Side-chain swaps in a minibinder against a thioesterase superfamily protein

The target is a thioesterase superfamily protein with this sequence: MADPFIHPVNVTWADCDPARIAYTARLPYFALDAINGWWEAHLGGDGWFQMEIDRNVGTPFVSLAMEFRSPVTPRHTLMCDTFPTRLGEKSISFAVNGSQDGKLCFEGRFTCVFTIADQFKSQPVPPDLRAIIEPHIRAE

The starting minibinder has this sequence: NISATETVGGATISVRLTRDDDDVREAIRNGDYGYRLEITVTDDEDDDRAFKNFDDFLRLFEELVR

This is the structural model for those sequences.
Amino acid sequence: MADPFIHPVNVTWADCDPARIAYTARLPYFALDAINGWWEAHLGGDGWFQMEIDRNVGTPFVSLAMEFRSPVTPRHTLMCDTFPTRLGEKSISFAVNGSQDGKLCFEGRFTCVFTIADQFKSQPVPPDLRAIIEPHIRAE
Amino acid sequence: NISATETVGGATISVRLTRDDDDVREAIRNGDYGYRLEITVTDDEDDDRAFKNFDDFLRLFEELVR
């Protein structure tokens, strides 16, 4: 059906604490970059910026859950498997599963609400976006 | 298990760090993994209201894991 989307992250020394692993607080940001990358790839533009500025559509987050399984280090590229897991009337949920060298480091689940961006008011998922998203929905 | 809550402009931001059987703060200090982060927003006026600023989430999380 749909091919997996893998967003690579280059983890640097600046991302890491003195214990030689990435700060845990950095991991949600890596996942956000992956979700934005998903929008870039599937909308053919510059992701959230294009959505806000050109389409007047926002997707602010209303919940986030992450399971931290193993440390993330700068020795390997962090590969973020990213896909929508559910599309509701006004909402979309994403999974982001980050791995290094074949080892699962974290699992994330993120829920966003669709808004009319300049009004900051929720709206149903725009029909053209629903058509783009639905083929890629997968259960985890 | 640890948590923090902050109210911003009528919305409540809740951050929770949990681990099944162990002290989350000790696990973080030791570099052990196997814990879960949950962040939610609750609005007491209108359930349609969404987050304006994701940085408030992450700031609370950073304070908890410090």

Every structure and outcome described here is a computed prediction, with no experiment behind it.

The first design puts methionine in place of the binder's Tyr33 and alanine in place of its Phe51. Tyr33, in a loop, rests against target Phe68, Arg69, Ser70 and Pro71, while Phe51, in the second helix, only grazes target Pro60, Phe61 and Phe120. With both swaps in place, the binder is predicted to outperform the starting sequence. Met33 keeps the same partners and Ala51 settles against Pro60, although binder Phe54 leaves target Leu64. Neither swap can be credited alone. This design becomes the reference, meaning the best so far, on which new designs are built until one surpasses it.

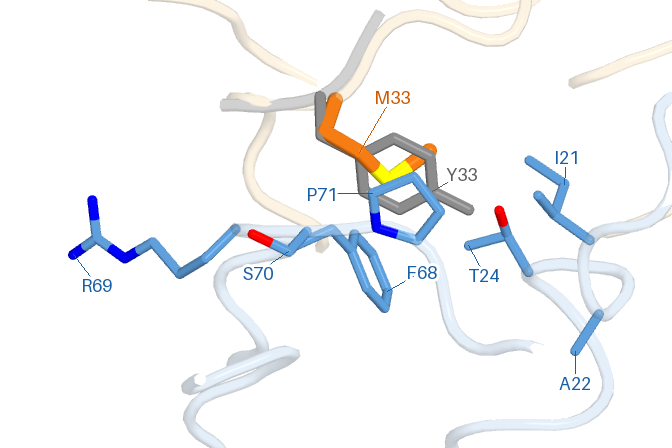
Methionine (orange) in place of Tyr33 (gray), with target residues including Phe68, Arg69, Ser70 and Pro71 in blue. Here and below, any dashes link polar atoms that lie close in one sampled model; only those that persist from model to model count as bonds in the text.

Next comes isoleucine in place of Leu58, which lies in the binder's third helix against target Pro28 and Tyr29. With this swap applied, predicted binding is enhanced. Ile58 keeps both contacts and adds target Ala25, while binder Phe54 regains target Leu64 and binder Arg49 meets target Phe120. A side chain that branches nearer the backbone may fit this helical surface more closely. Ile58 joins the reference.

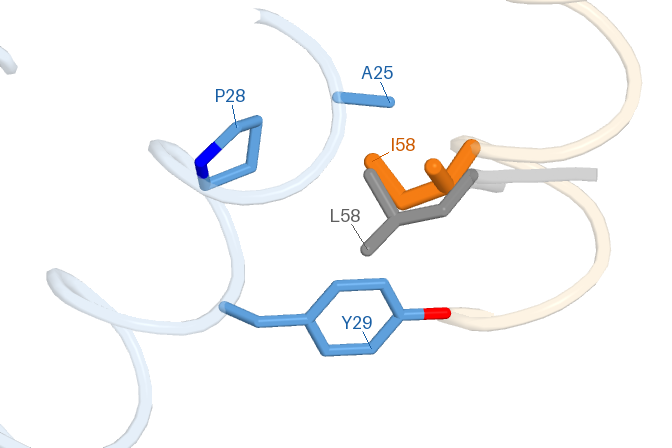
Isoleucine in place of Leu58, beside target Ala25, Pro28 and Tyr29.

Leu37, in the binder's third strand, touches target Leu64 and Phe68 and shares a backbone hydrogen bond with target Met66. Assuming the binder acquires phenylalanine in its place, the complex is expected to be far less stable. No reliable bound arrangement emerges, so there are no new contacts to read. The larger ring may crowd the paired strands.

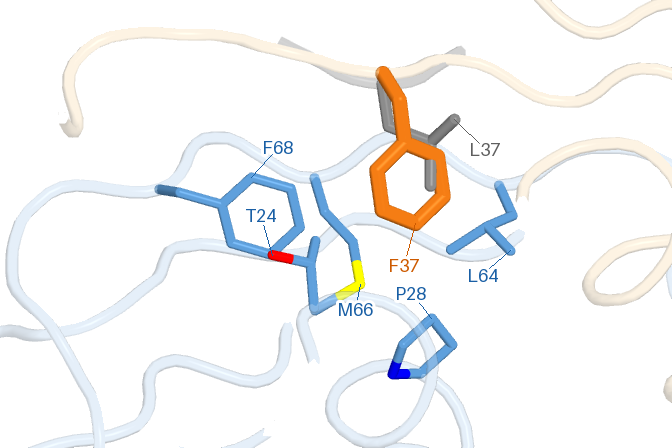
Phenylalanine in place of Leu37, near target Leu64, Met66 and Phe68.

Another design combines leucine in place of Arg49 with methionine in place of Phe54. Arg49 leans on target Phe120, and Phe54, in the third helix, nestles among target Pro28, Tyr29, Leu32, Phe61 and Leu64. With these swaps, the modelled binder underperforms the reference. Leu49 hardly reaches the target, Met54 loses Pro28 and Phe61, and binder Asp48 loses its hydrogen bond to target Ser122. A broad ring probably fills this hydrophobic patch better, though either swap could be responsible.

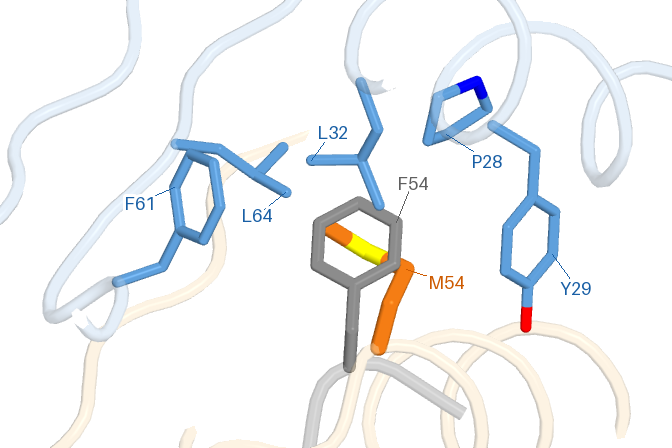
Methionine in place of Phe54, among target Pro28, Tyr29, Leu32, Phe61 and Leu64.

Tyrosine in place of Leu37 and valine in place of Arg49 alter the strand's contact with target Leu64 and Phe68 and the second helix's contact with target Phe120. With both applied, predicted binding is sharply reduced. The binder cannot be placed with confidence. The valine's share is unknown, but the result echoes phenylalanine at 37, suggesting little room for a ring.

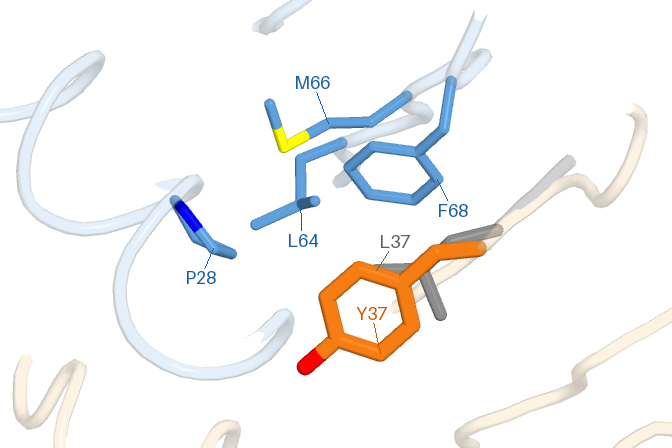
Tyrosine in place of Leu37, near target Pro28, Leu64, Met66 and Phe68.

Arg36, in the binder's third strand, lies along target Glu67 and forms a salt bridge with it. With methionine in its place, the complex is expected to be about as stable as before. Met36 touches target Met66 and Glu67, while binder Arg49 slips off target Phe120. The added packing may offset the lost charge pair. The reference keeps arginine.

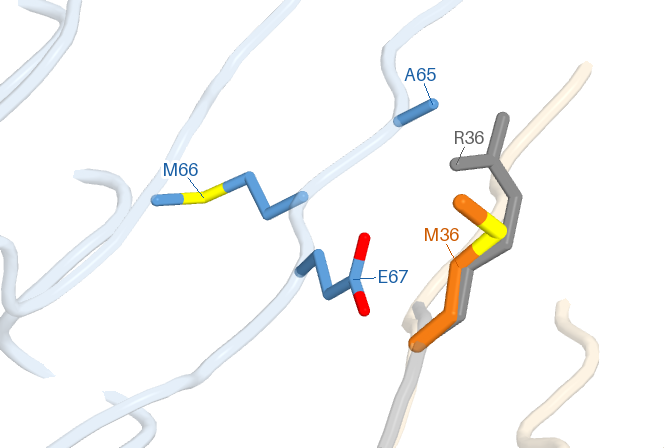
Methionine in place of Arg36, beside target Ala65, Met66 and Glu67.

Asp55, in the binder's third helix, hydrogen bonds to target Tyr29. With tyrosine in its place, the binder is predicted to underperform the reference. The new ring rests on Tyr29 without that bond, and binder Arg49 again loses target Phe120. Ring contact seems a poor substitute for the polar interaction.

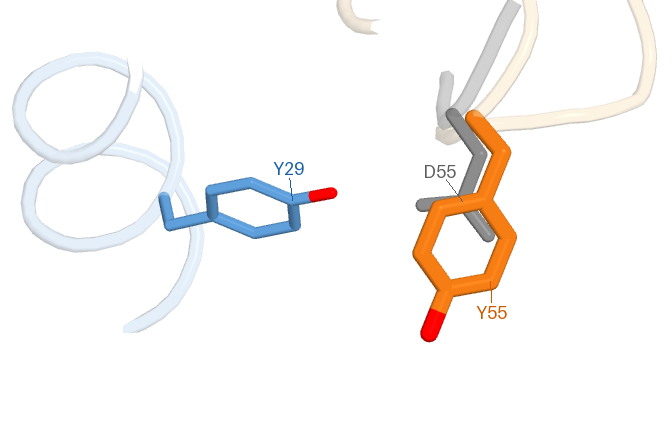
Tyrosine in place of Asp55, beside target Tyr29.

Ala50, in the binder's second helix, only brushes target Phe61. With methionine in place of Ala50, computed binding is roughly maintained. Met50 reaches target Pro60, Phe61 and Phe120, while binder Arg49 loses its contact with Phe120, so gain and loss may cancel. The swap is not carried forward.

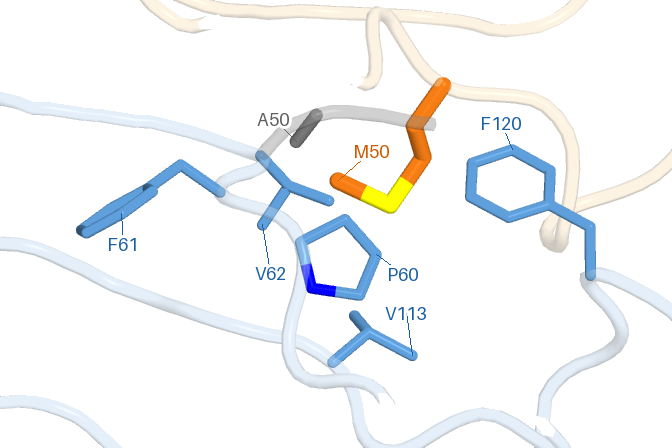
Methionine in place of Ala50, with the old binder overlaid on the new pose, near target Pro60, Phe61 and Phe120.

Asp48, in the same helix, touches target Thr115, Phe120 and Lys121 and hydrogen bonds to the backbone of target Lys121 and Ser122. Assuming the binder acquires leucine in its place, the complex is predicted to be more stable. Leu48 lies against target Val113, Thr115 and Ser122, and its backbone bonds to that of Phe120. Binder Glu45 gains a salt bridge to target Lys90 and a backbone bond to Ser122, and binder Lys52 pairs with target Glu52. A hydrophobic side chain probably reseats this region, helping its neighbours find partners. Leu48 joins the reference.

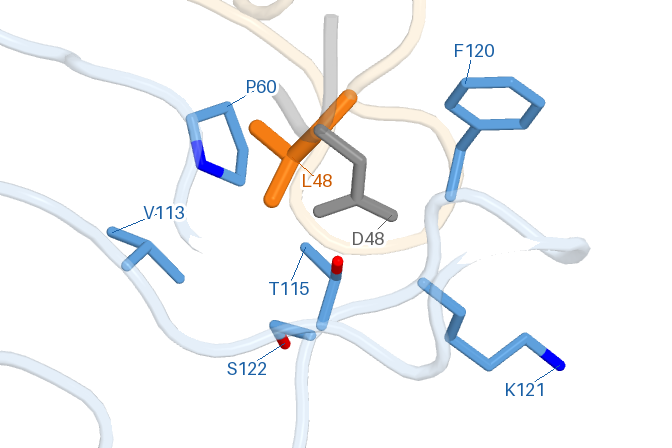
Leucine in place of Asp48, near target Val113, Thr115, Phe120 and Ser122.

Val41, in the binder's third strand, meets target Val62 through both its side chain and a backbone hydrogen bond. With alanine in its place, the modelled binder falls behind the reference. The backbone bond survives but the packing disappears, suggesting that strand pairing benefits from side-chain support.

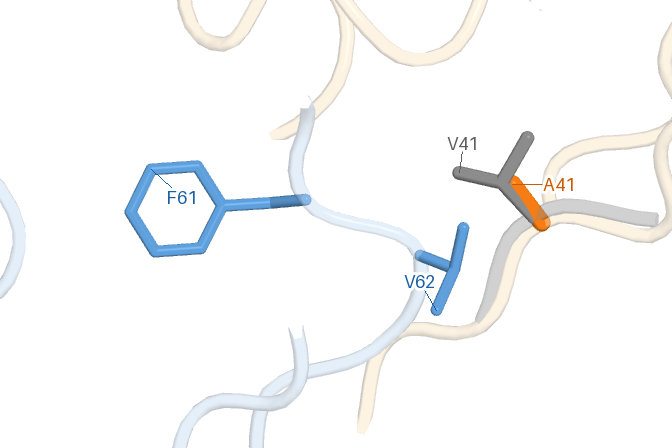
Alanine in place of Val41, beside target Phe61 and Val62.

The next design has two loop swaps, tyrosine in place of Met33 and aspartate in place of Glu45. Met33 covers target Phe68 through Pro71, while Glu45 bonds to target Lys90 and Ser122. With both applied, predicted binding is reduced. Tyr33 adds target Ile21, but binder Tyr35 loses target Thr24. Asp45, perhaps too short, loses the salt bridge, although it and binder Asp46 form new hydrogen bonds around target Lys121 and Ser122. The two swaps' effects cannot be separated.

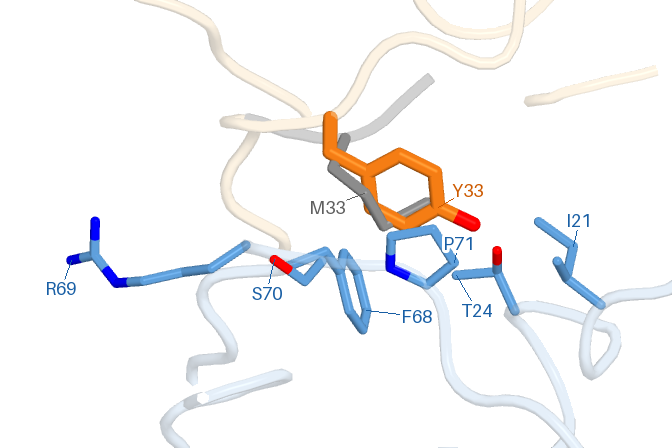
Tyrosine in place of Met33, near target Ile21, Thr24 and Phe68 through Pro71.

The binder's own Phe61, in its third helix, touches target Thr24 and Ala25. Given leucine in its place, the complex is expected to be more stable. Leu61 touches only Ala25, and binder Glu62 loses a hydrogen bond to target Tyr23, so the contacts do not explain the gain. Leu61 joins the reference.

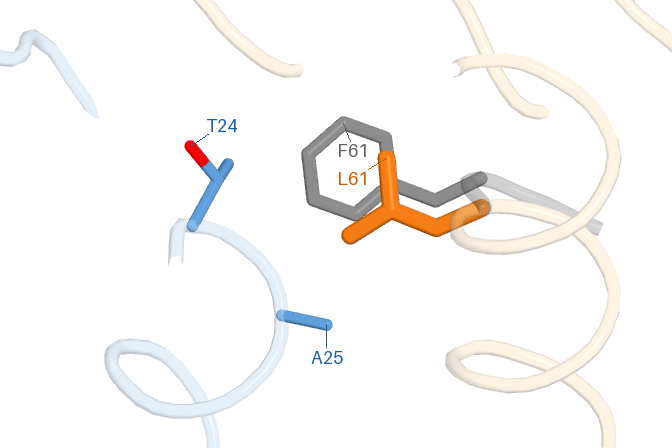
Leucine in place of binder Phe61, beside target Thr24 and Ala25.

Ile2, in the binder's first strand, makes no lasting contact with the target. With leucine in its place, the binder is predicted to roughly match the reference. Leu2 also stays clear of the interface, which likely explains the result. Isoleucine stays.

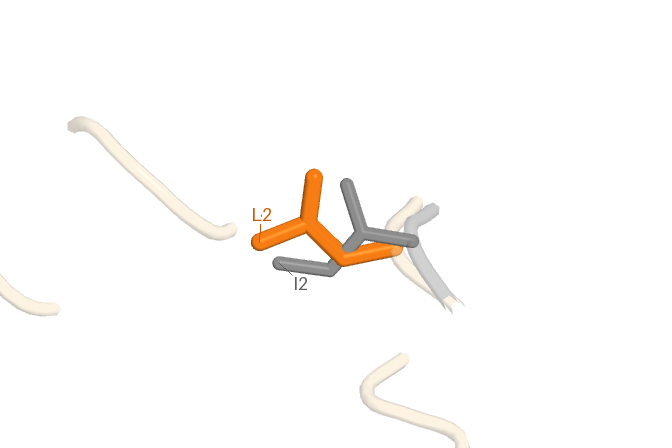
Leucine in place of Ile2, with no target residue near enough to show.

Histidine in place of Met33 changes the binder loop that covers target Phe68 through Pro71. With this swap applied, modelled binding is reduced. His33 keeps Arg69, Ser70 and Pro71 but loses Phe68, which the flexible, hydrophobic methionine may reach more easily than a compact polar ring can.

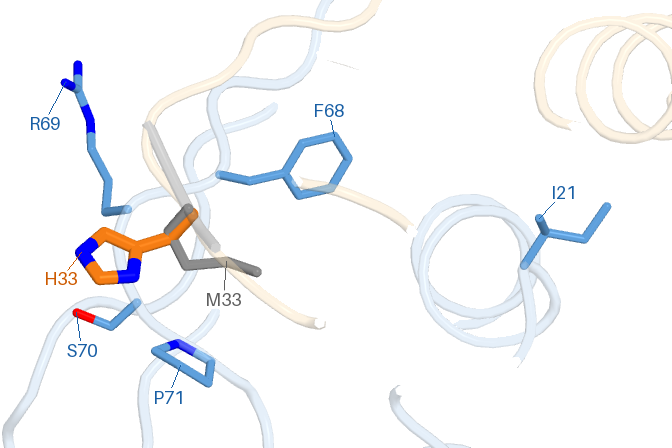
Histidine in place of Met33, near target Phe68, Arg69, Ser70 and Pro71.

Tyr35, in the binder's third strand, presses against target Thr24 and Phe68, hydrogen bonds to the former and pairs backbones with the latter. Assuming aspartate takes its place, the complex is predicted to be far less stable. Only the backbone bond remains. The likely cost is losing the ring and its hydroxyl while setting a charge beside a hydrophobic residue.

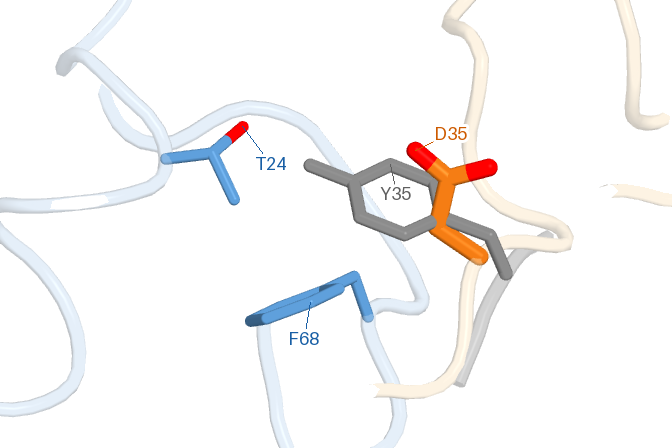
Aspartate in place of Tyr35, beside target Thr24 and Phe68.

Another design has aspartate in place of Gly34 and glutamate in place of Lys52. Gly34, in the third strand, pairs backbones with target Phe68, while Lys52, in the second helix, touches target Phe120 and forms a salt bridge with target Glu52. With both swaps, the binder is expected to underperform the reference. Asp34 loses steady contact, binder Met33 leaves target Arg69, and the new glutamate sits near the target's Glu52. Charge repulsion and disturbed strand pairing may both contribute, despite added packing against target Met66 and Pro60.

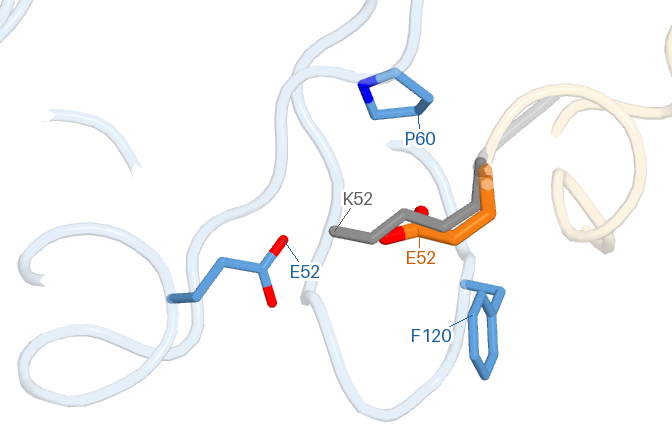
Glutamate in place of binder Lys52, near target Glu52, Pro60 and Phe120.

Serine in place of Asn30 comes together with lysine in place of Leu37. Asn30, in the first helix, just skims target Ala19, whereas Leu37 sits against target Leu64 and Phe68. With both applied, predicted binding is greatly reduced, and no dependable model of the complex results. Burying a charge among hydrophobic residues is the likelier cause, though the swaps are not tested separately.

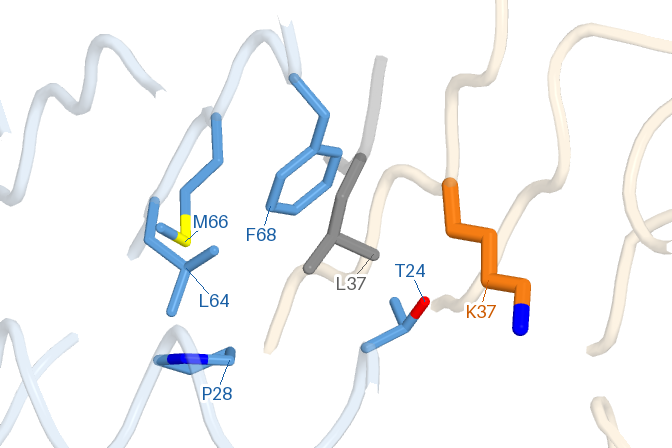
Lysine in place of Leu37, overlaid on the earlier design's pose, near target Leu64, Met66 and Phe68.

Aspartate in place of Gly34 and alanine in place of Val41 alter the binder strand where it pairs with target Phe68 and Val62. Assuming the binder acquires both, the complex is expected to be less stable. Ala41 keeps only its backbone bond, and both Asp34 and binder Tyr35 lack theirs to Phe68. Binder Met33 loses target Arg69 and binder Arg36 its salt bridge, though binder Leu37 gains target Met66. Aspartate may loosen its end of the strand, but the alanine is already unfavorable alone.

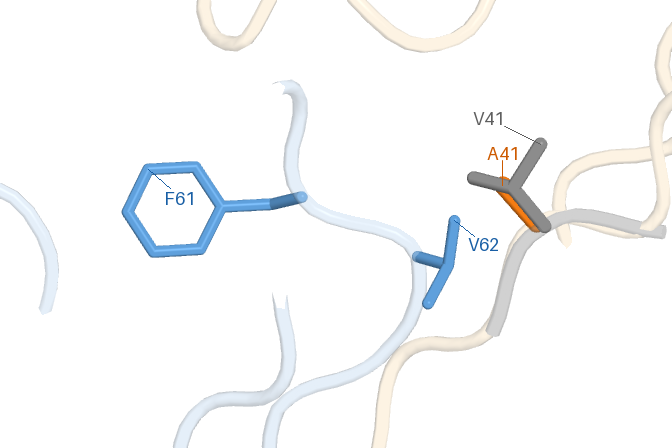
Alanine in place of Val41, next to target Phe61 and Val62.

The best design overall carries Met33, Leu48, Ala51, Ile58 and Leu61. It is predicted to bind far better than the starting minibinder, with a confidently modelled interface.

Its sequence is: NISATETVGGATISVRLTRDDDDVREAIRNGDMGYRLEITVTDDEDDLRAAKNFDDFIRLLEELVR

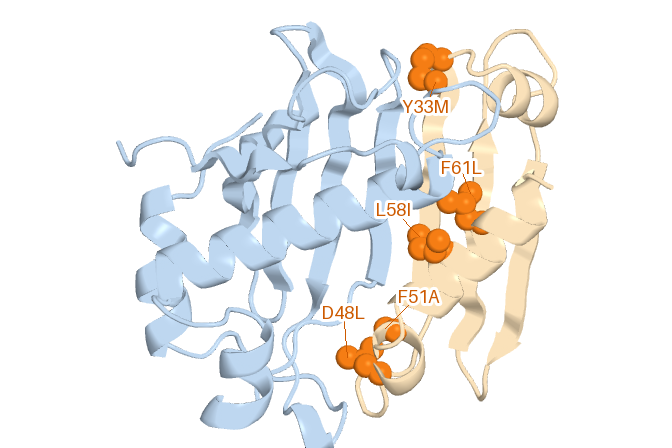
The whole final complex, with the target pale blue, the binder pale orange and side chains that differ from the start as orange spheres.

For this target, the predictions favor a binder strand that pairs with the target backbone from Val62 to Phe68. Along that binder strand, they favor tyrosine at 35 for its ring and hydrogen bond, leucine at 37 and valine at 41, with Gly34 and Ile39 completing the pairing. Position 36 accepts arginine or methionine, and methionine suits the adjoining loop at 33.

In the binder's helices, the predictions favor hydrophobic side chains of a fitting shape: Leu48 against target Val113 and Thr115, Phe54 in the patch around target Leu32, and Ile58 and Leu61 by target Ala25. Around these, the best design keeps Glu45, Lys52 and Asp55 as polar partners for target Lys90, Glu52 and Tyr29, respectively.

The changes most clearly disfavored are an aromatic ring at binder position 37 and aspartate at 35, followed by histidine at 33, alanine at 41 and tyrosine at 55. Lysine at 37, aspartate at 34 and glutamate at 52 also look worth avoiding, although that evidence comes only from paired swaps.